Reading an antibody interface on the protein component of ribonuclease P

Arg24 is the residue to look at first. It lies on a strand of the target, with a long side chain and a full positive charge, and both chains of the antibody reach it. The target is the ribonuclease P protein component from Candidatus Amesbacteria, a member of the family that helps an RNA enzyme trim precursor tRNAs.

Target sequence: MLPRPRRLSRKDFLAAKSHGKSTRTPHFSLLTCSNNLSFSRFSIITSTKLHKSAVVRNRLRRQIYDQLSTISHQPSADIIIIPHHSMLNLPRAEIGPLLNQALSKITPGIS

The binder is an antibody Fv. HC marks its heavy chain and LC its light chain, each numbered sequentially from its own first residue.

Starting binder: VH: QVQLQQSGDDLVKPGASVKLSCKASGYTFTSYLMDWIKQRPGQGLEWIGRIYPKTGSAYYNEIFKGKATLTVDISSSTAYIQLSSLSSEDSAVYFCARDFPGGIGLDYWGQGTSVTVSS VL: DIQMTQSPASLSASVGETVTITCRTSGDLVLEAAWYQQKQGKSPQLLVYNTKNLADGVPSRFSGSGSVTQYTLKISSLQPEDFGNYYCQHIYFDDLTFGGGTKVEIK

The structures and binding effects described here are plausible, but all of them are computed and none has been measured.

In the starting model, HC Asp99 in CDR-H3 forms a salt bridge with target Arg24, and LC Ile91 in CDR-L3 rests against the same residue. HC Arg50 is also close by, an unhelpful like charge. Around this center, HC Leu33 covers target Pro26, HC Tyr52 covers His27 and HC Tyr59 covers His85. On the light chain, Leu29 and Phe93 sit on a greasy patch around target Ile45, Glu32 hydrogen-bonds to Ser22, Asp94 to the backbone of His85, and Asp95 pairs with Lys49. This design is the first baseline. Each step makes one or two mutations in the current baseline and compares the result with it.

Step 1 combines HC Y59M with LC I91V. The double mutant is less likely to bind, by the model, so the baseline stays. Tyr59, in CDR-H2, lies against target His85, and Ile91 lies against Arg24. The variant's pose is not predicted with confidence, so its new contacts can't be read. Methionine gives up an aromatic ring beside a histidine and valine is smaller than isoleucine; either change may contribute.

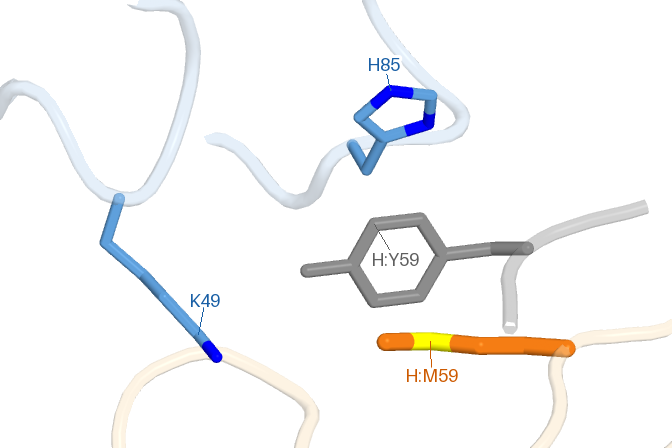
Close-up of HC Y59M, with the old side chain gray, the new one orange, and target residues Lys49 and His85 blue. Dashes in these pictures mark polar contacts in a single prediction; the text goes by what most predictions agree on, which may be fewer bonds.

Step 2 makes two light-chain mutations, V30I and I91F. Predicted binding is improved, and this variant becomes the baseline. Position 30, in CDR-L1, only grazes target Lys17 before the change and has no lasting contact after it. Phe91 stays against Arg24, as Ile91 did. Nearby, HC Pro101 now meets Pro26 and LC Leu31 meets Ser22, while LC Glu32 gives up some packing on Ser22. A flat aromatic ring can sit well against an arginine, which may favor Phe91, though the two mutations are not tested apart.

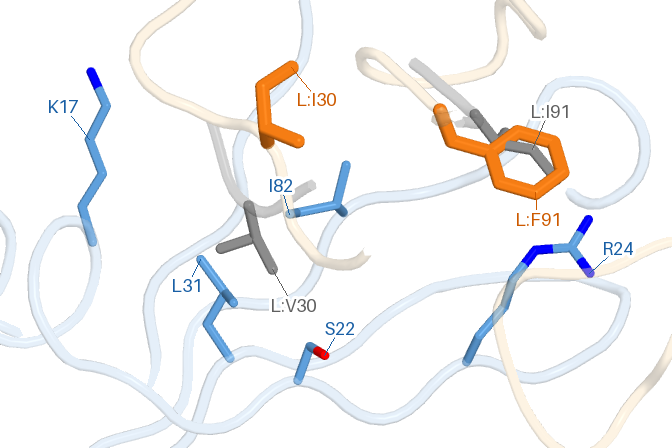
Close-up of LC I91F and V30I, with target residues Lys17, Ser22, Arg24, Leu31 and Ile82.

Step 3 changes two CDR-L3 residues, LC F91W and F93Q. The model predicts a large loss, and the baseline is kept. Phe91 covers Arg24 and Phe93 covers target Ile45 and Ile82, but the variant has no reliable pose to compare. Glutamine is polar and a poor match for two isoleucines, a likely part of the loss. Tryptophan is bulkier than phenylalanine, and its share remains unknown.

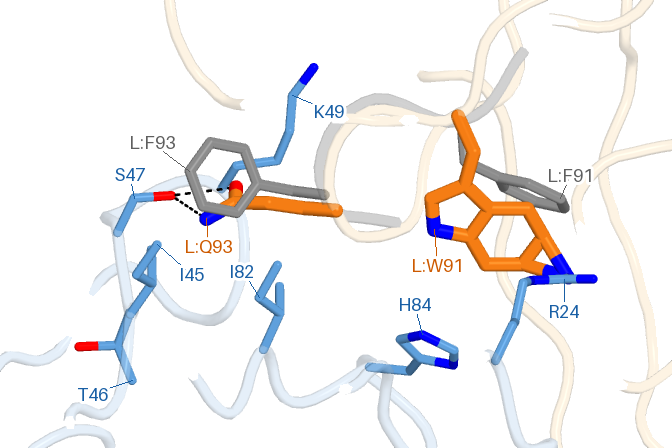
Close-up of LC F93Q and F91W, with target residues Arg24, Ile45, Thr46, Ser47, Lys49, Ile82 and His84.

Step 4 turns to CDR-H2 with HC S57I and Y59E. Predicted binding is greatly reduced, so nothing is carried forward. Ser57 makes only light contact with target Ser86 and Asn89, whereas Tyr59 lies on His85. The variant's placement is uncertain. Glutamate, like methionine in step 1, removes the ring beside His85, which is a plausible reason for the drop.

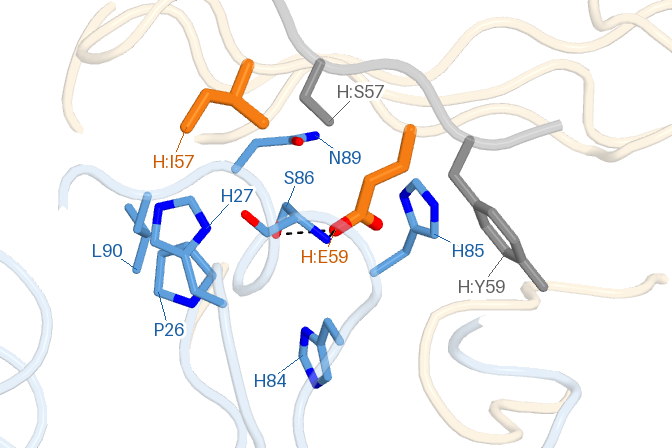
Close-up of HC Y59E and S57I, with target residues Pro26, His27, His84, His85, Ser86, Asn89 and Leu90.

Step 5 pairs HC Y59R with LC F91Y. This variant is much less likely to bind, by the model, and the baseline does not move. Tyr59 again loses its place on His85, this time to a charged side chain with no ring, and the modelled pose can't be trusted. LC Tyr91 keeps an aromatic ring facing Arg24 but adds a polar hydroxyl. Whether that matters can't be separated from the change at 59.

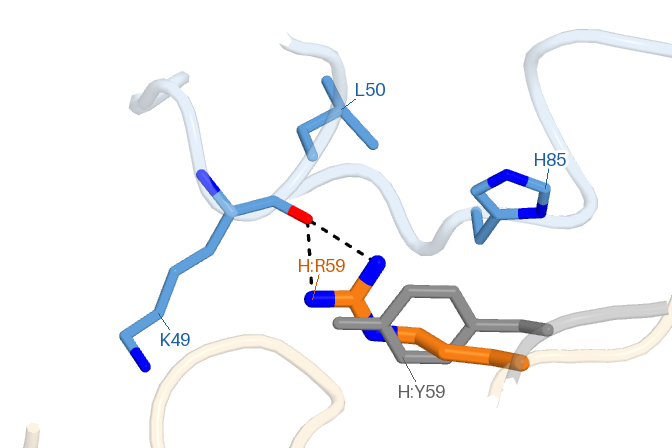
Close-up of HC Y59R, with target residues Lys49, Leu50 and His85.

Step 6 tests HC Y52F together with LC Y92L. A large predicted loss follows, and the baseline stands. Tyr52, in CDR-H2, covers target His27; Tyr92, in CDR-L3, covers Lys49. The model does not settle on a pose for the variant. Phenylalanine differs from tyrosine only by a hydroxyl, while leucine gives up a whole ring, so Y92L is the larger chemical change, but the step doesn't show which one does the damage.

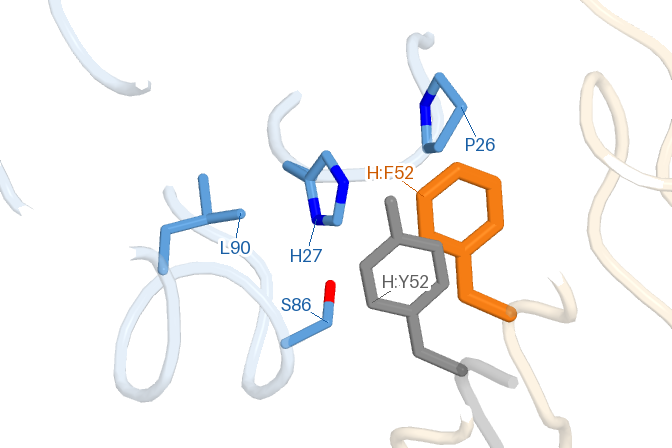
Close-up of HC Y52F, with target residues Pro26, His27, Ser86 and Leu90.

Step 7 places two tyrosines in the heavy chain, K54Y and D99Y. Predicted binding falls sharply, and the baseline is unchanged. Lys54 has no lasting contact with the target, but Asp99 holds the salt bridge with Arg24. Tyrosine carries no negative charge to replace it, and HC Arg50 is still nearby. Losing that charge pair is the likeliest reason, although the variant's pose is unclear.

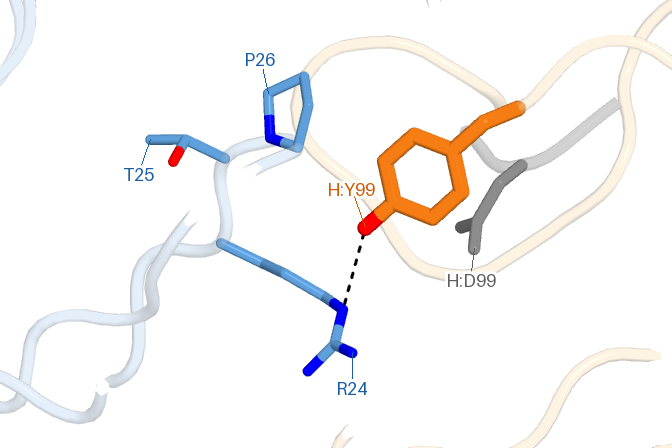
Close-up of HC D99Y, with target residues Arg24, Thr25 and Pro26.

Step 8 returns to CDR-H2 with HC Y52G and A58V. The model makes this variant far less likely to bind, and the baseline remains. Glycine has no side chain to cover target His27, while Ala58 only brushes His85 to begin with. The empty space left at 52 probably matters, but valine's added bulk at 58 can't be excluded, and no dependable pose settles the question.

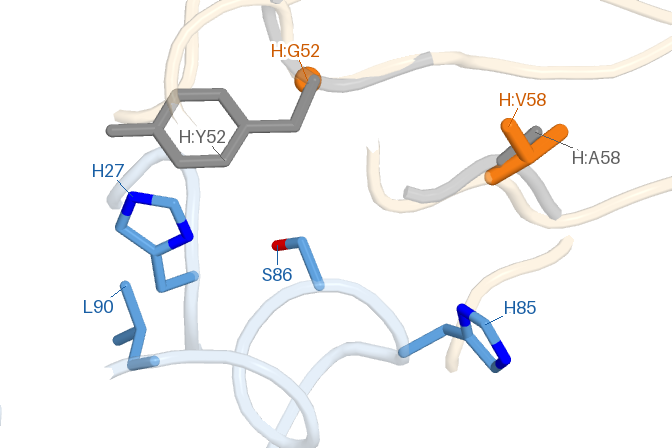
Close-up of HC Y52G and A58V, laid onto the earlier design's pose, with target residues His27, His85, Ser86 and Leu90.

Step 9 joins HC Y59E, seen before, with LC L29E. Another large predicted loss results, and the baseline is retained. Leu29, in CDR-L1, rests on target Lys17 and Ile45. A glutamate might attract the lysine, but it would also bring a charge to the greasy isoleucine. That mismatch, together with the lost ring at 59, may explain the result; the pose itself is not predicted firmly.

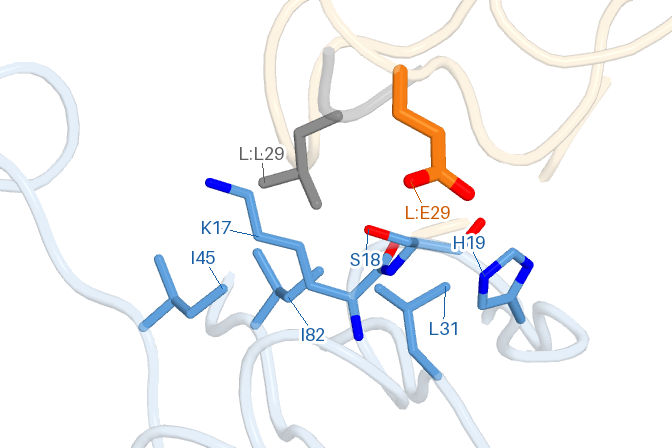
Close-up of LC L29E, laid onto the earlier design's pose, with target residues Lys17, Ser18, His19, Leu31, Ile45 and Ile82.

Step 10 alters two neighboring acids in CDR-L3, LC D94S and D95H. Predicted binding is strongly reduced, and the baseline stays in place. Asp94 packs on target His84 and hydrogen-bonds to the backbone of His85, while Asp95 forms a salt bridge with Lys49. Serine is shorter and uncharged, and histidine lacks the full negative charge that Lys49 calls for. The loss of acidity is a reasonable explanation, though the variant has no well-defined pose.

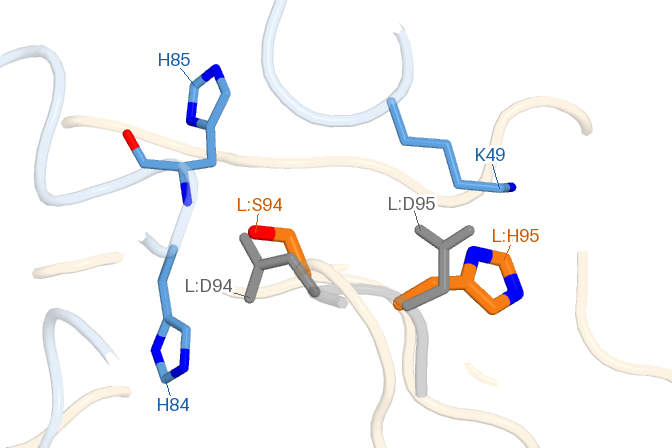
Close-up of LC D94S and D95H, laid onto the earlier design's pose, with target residues Lys49, His84 and His85.

Step 11 puts HC G102A alongside LC Y92L. The variant is much less likely to bind, by the model, so the baseline carries on. Gly102, in CDR-H3, makes only slight contact with target Arg24, while Tyr92 covers Lys49. This is the second large loss that includes Y92L, which makes the mutation suspect, but each time it has a partner. Its pose, too, is uncertain.

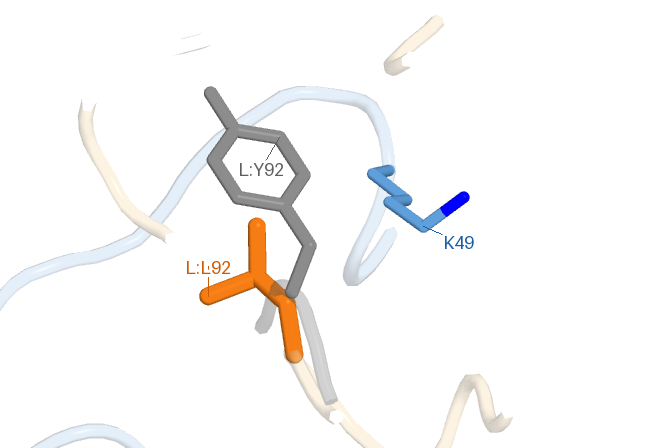
Close-up of LC Y92L, with target residue Lys49.

Step 12 combines HC F100N with LC D94E. The model predicts a gain, and this variant is the new baseline. Residue 100, in CDR-H3, hydrogen-bonds to target Arg24 through its own backbone, and that bond survives the change of side chain. Glu94 keeps the hydrogen bond to the backbone of His85, adds another to His85, and packs on both His84 and His85. The acid is retained on a longer side chain, which may account for the extra contact. In exchange, LC Glu32 loses a hydrogen bond to Ser22 and LC Tyr92 no longer packs on Lys49.

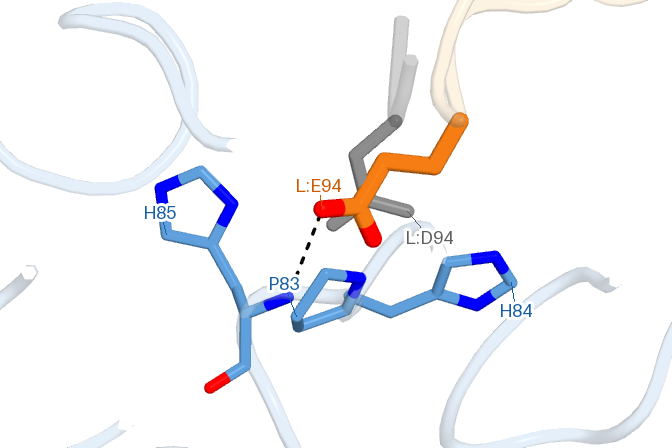
Close-up of LC D94E, with target residues Pro83, His84 and His85.

Step 13 makes HC I104L and LC F91I. This pair brings a predicted loss, and the baseline holds. Ile104, in CDR-H3, packs on target Arg24, but Leu104 makes no steady contact. Ile91 still touches Arg24, though without the aromatic ring. Glu32 and Tyr92 on the light chain regain the contacts lost in step 12, so those contacts alone don't make up the difference. Weaker cover over Arg24 is the likelier cause.

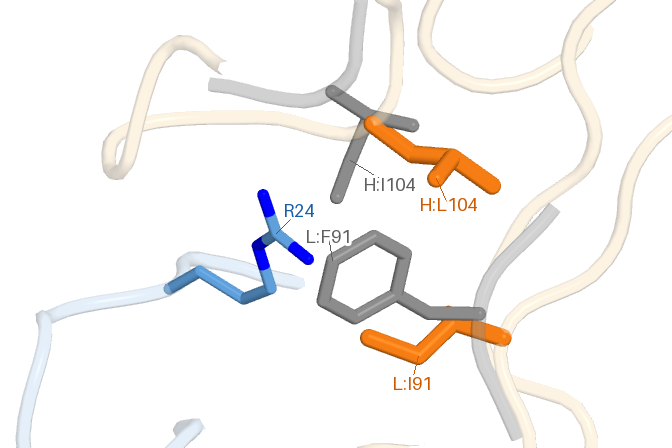
Close-up of LC F91I and HC I104L, with target residue Arg24.

Step 14 replaces two CDR-H3 glycines, HC G103L and G105A. Predicted binding is improved, and the variant becomes the baseline. Gly103 gives up a backbone hydrogen bond to target Arg24, and neither new side chain has a lasting contact of its own. The neighbors change instead: HC Leu33 packs on Pro26, Pro101 on Arg24 and Ile104 on Ser22. The added bulk may help the loop indirectly, but the contacts do not show how.

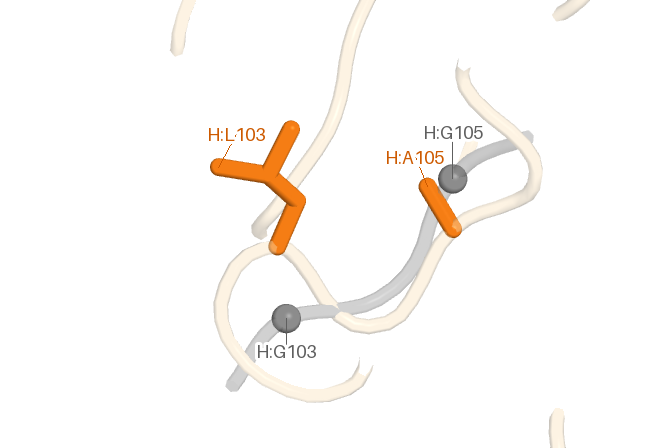
Close-up of HC G103L and G105A, where no target residue is close enough to be drawn.

Step 15 changes neighbors in CDR-L1, LC D28W and L29I. Predicted binding is essentially unchanged, and the baseline is not replaced. Asp28 has salt bridges with target Arg10 and Lys17; Trp28 trades them for packing on Arg10, Phe13, Leu14 and Ile80. Ile29 keeps its contact with target Ile45 but loses the one with target Leu31, while LC Phe93 gains Ser47. Greasy contact seems to offset the lost charge pairs, with no net benefit.

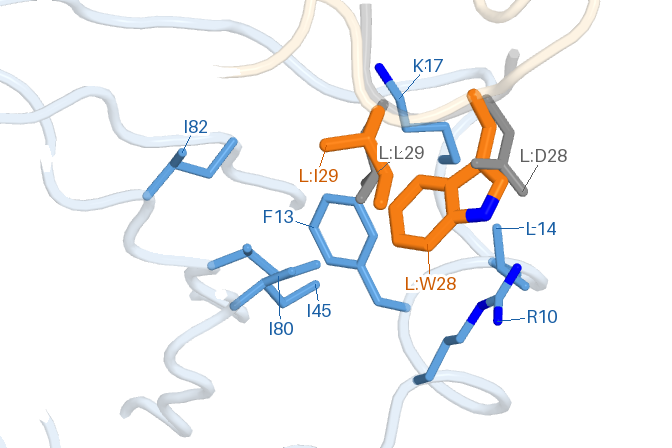
Close-up of LC D28W and L29I, with target residues Arg10, Phe13, Leu14, Lys17, Ile45, Ile80 and Ile82.

Step 16 tries two aromatic residues, HC N100Y and LC L29F. The model predicts a large loss, and the baseline stays. Tyr100 brushes target Arg24 much as Asn100 does. Phe29 touches more of the target than Leu29, reaching Lys17, Leu31, Ile45 and Ile82, while LC Leu31 lets go of Ser29. That small loss hardly explains so large a drop. The larger rings may fit poorly, but the contacts don't prove it.

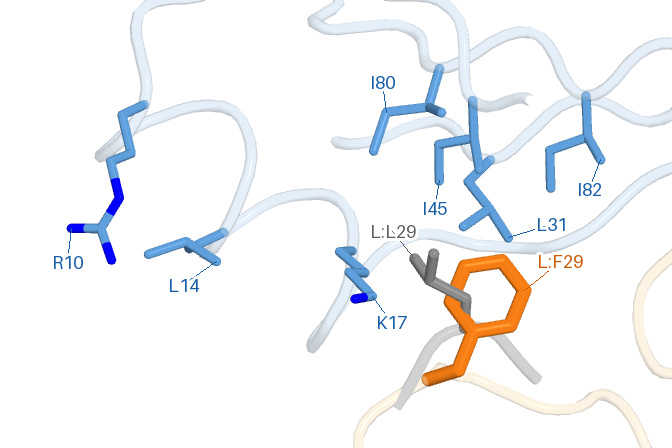
Close-up of LC L29F, with target residues Arg10, Leu14, Lys17, Leu31, Ile45, Ile80 and Ile82.

The overall best is therefore the baseline set in step 14. It carries HC F100N, G103L and G105A with LC V30I, I91F and D94E, and the model makes it far more likely to bind than the starting design.

Final binder: VH: QVQLQQSGDDLVKPGASVKLSCKASGYTFTSYLMDWIKQRPGQGLEWIGRIYPKTGSAYYNEIFKGKATLTVDISSSTAYIQLSSLSSEDSAVYFCARDNPGLIALDYWGQGTSVTVSS VL: DIQMTQSPASLSASVGETVTITCRTSGDLILEAAWYQQKQGKSPQLLVYNTKNLADGVPSRFSGSGSVTQYTLKISSLQPEDFGNYYCQHFYFEDLTFGGGTKVEIK

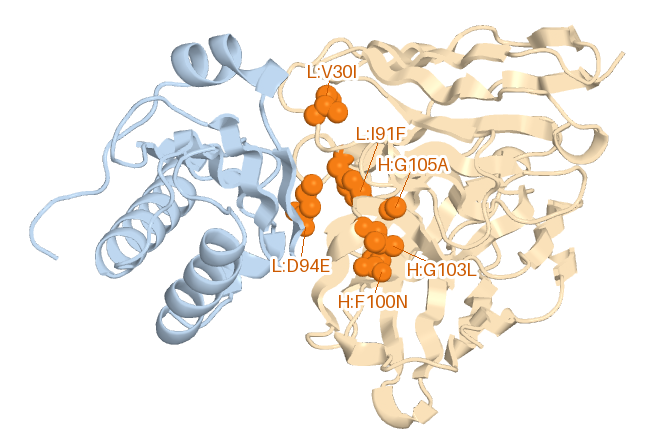
The whole final complex, with the target pale blue, the binder pale orange, and the side chains that differ from the start shown as orange spheres.

What does this target want from a binder? Around Arg24, the predictions favor an acid at HC 99 and nonpolar cover from HC Pro101, HC Ile104 and LC Phe91. At LC 91, phenylalanine is the best-supported choice: variants with valine, isoleucine, tryptophan or tyrosine there all score lower than their baselines, though always with a second mutation.

Beside the histidines, they favor keeping tyrosine at HC 59, since methionine, glutamate and arginine all accompany losses, and at HC 52, where phenylalanine and glycine do too. LC 94 suits an acid, with glutamate making more contacts than aspartate, and LC Asp95 supplies the negative charge facing Lys49.

Near Ile45, the predictions favor nonpolar side chains at LC 29 and 93. Leucine or isoleucine appears acceptable at 29, while glutamate and the larger phenylalanine both appear in variants with large losses. LC Tyr92 is best left alone, even though its packing on Lys49 is not essential in the model. In CDR-H3, asparagine at 100 and the bulkier residues at 103 and 105 belong to improved designs, but their separate effects are unknown.

What to avoid, then, is removing the acids that face Arg24 and Lys49, stripping the rings from His27 and His85, or putting polar groups against the isoleucines. More contact is not automatically better, as Phe29 shows. Because most steps change two residues at once, testing these mutations singly is the natural way to check each lesson.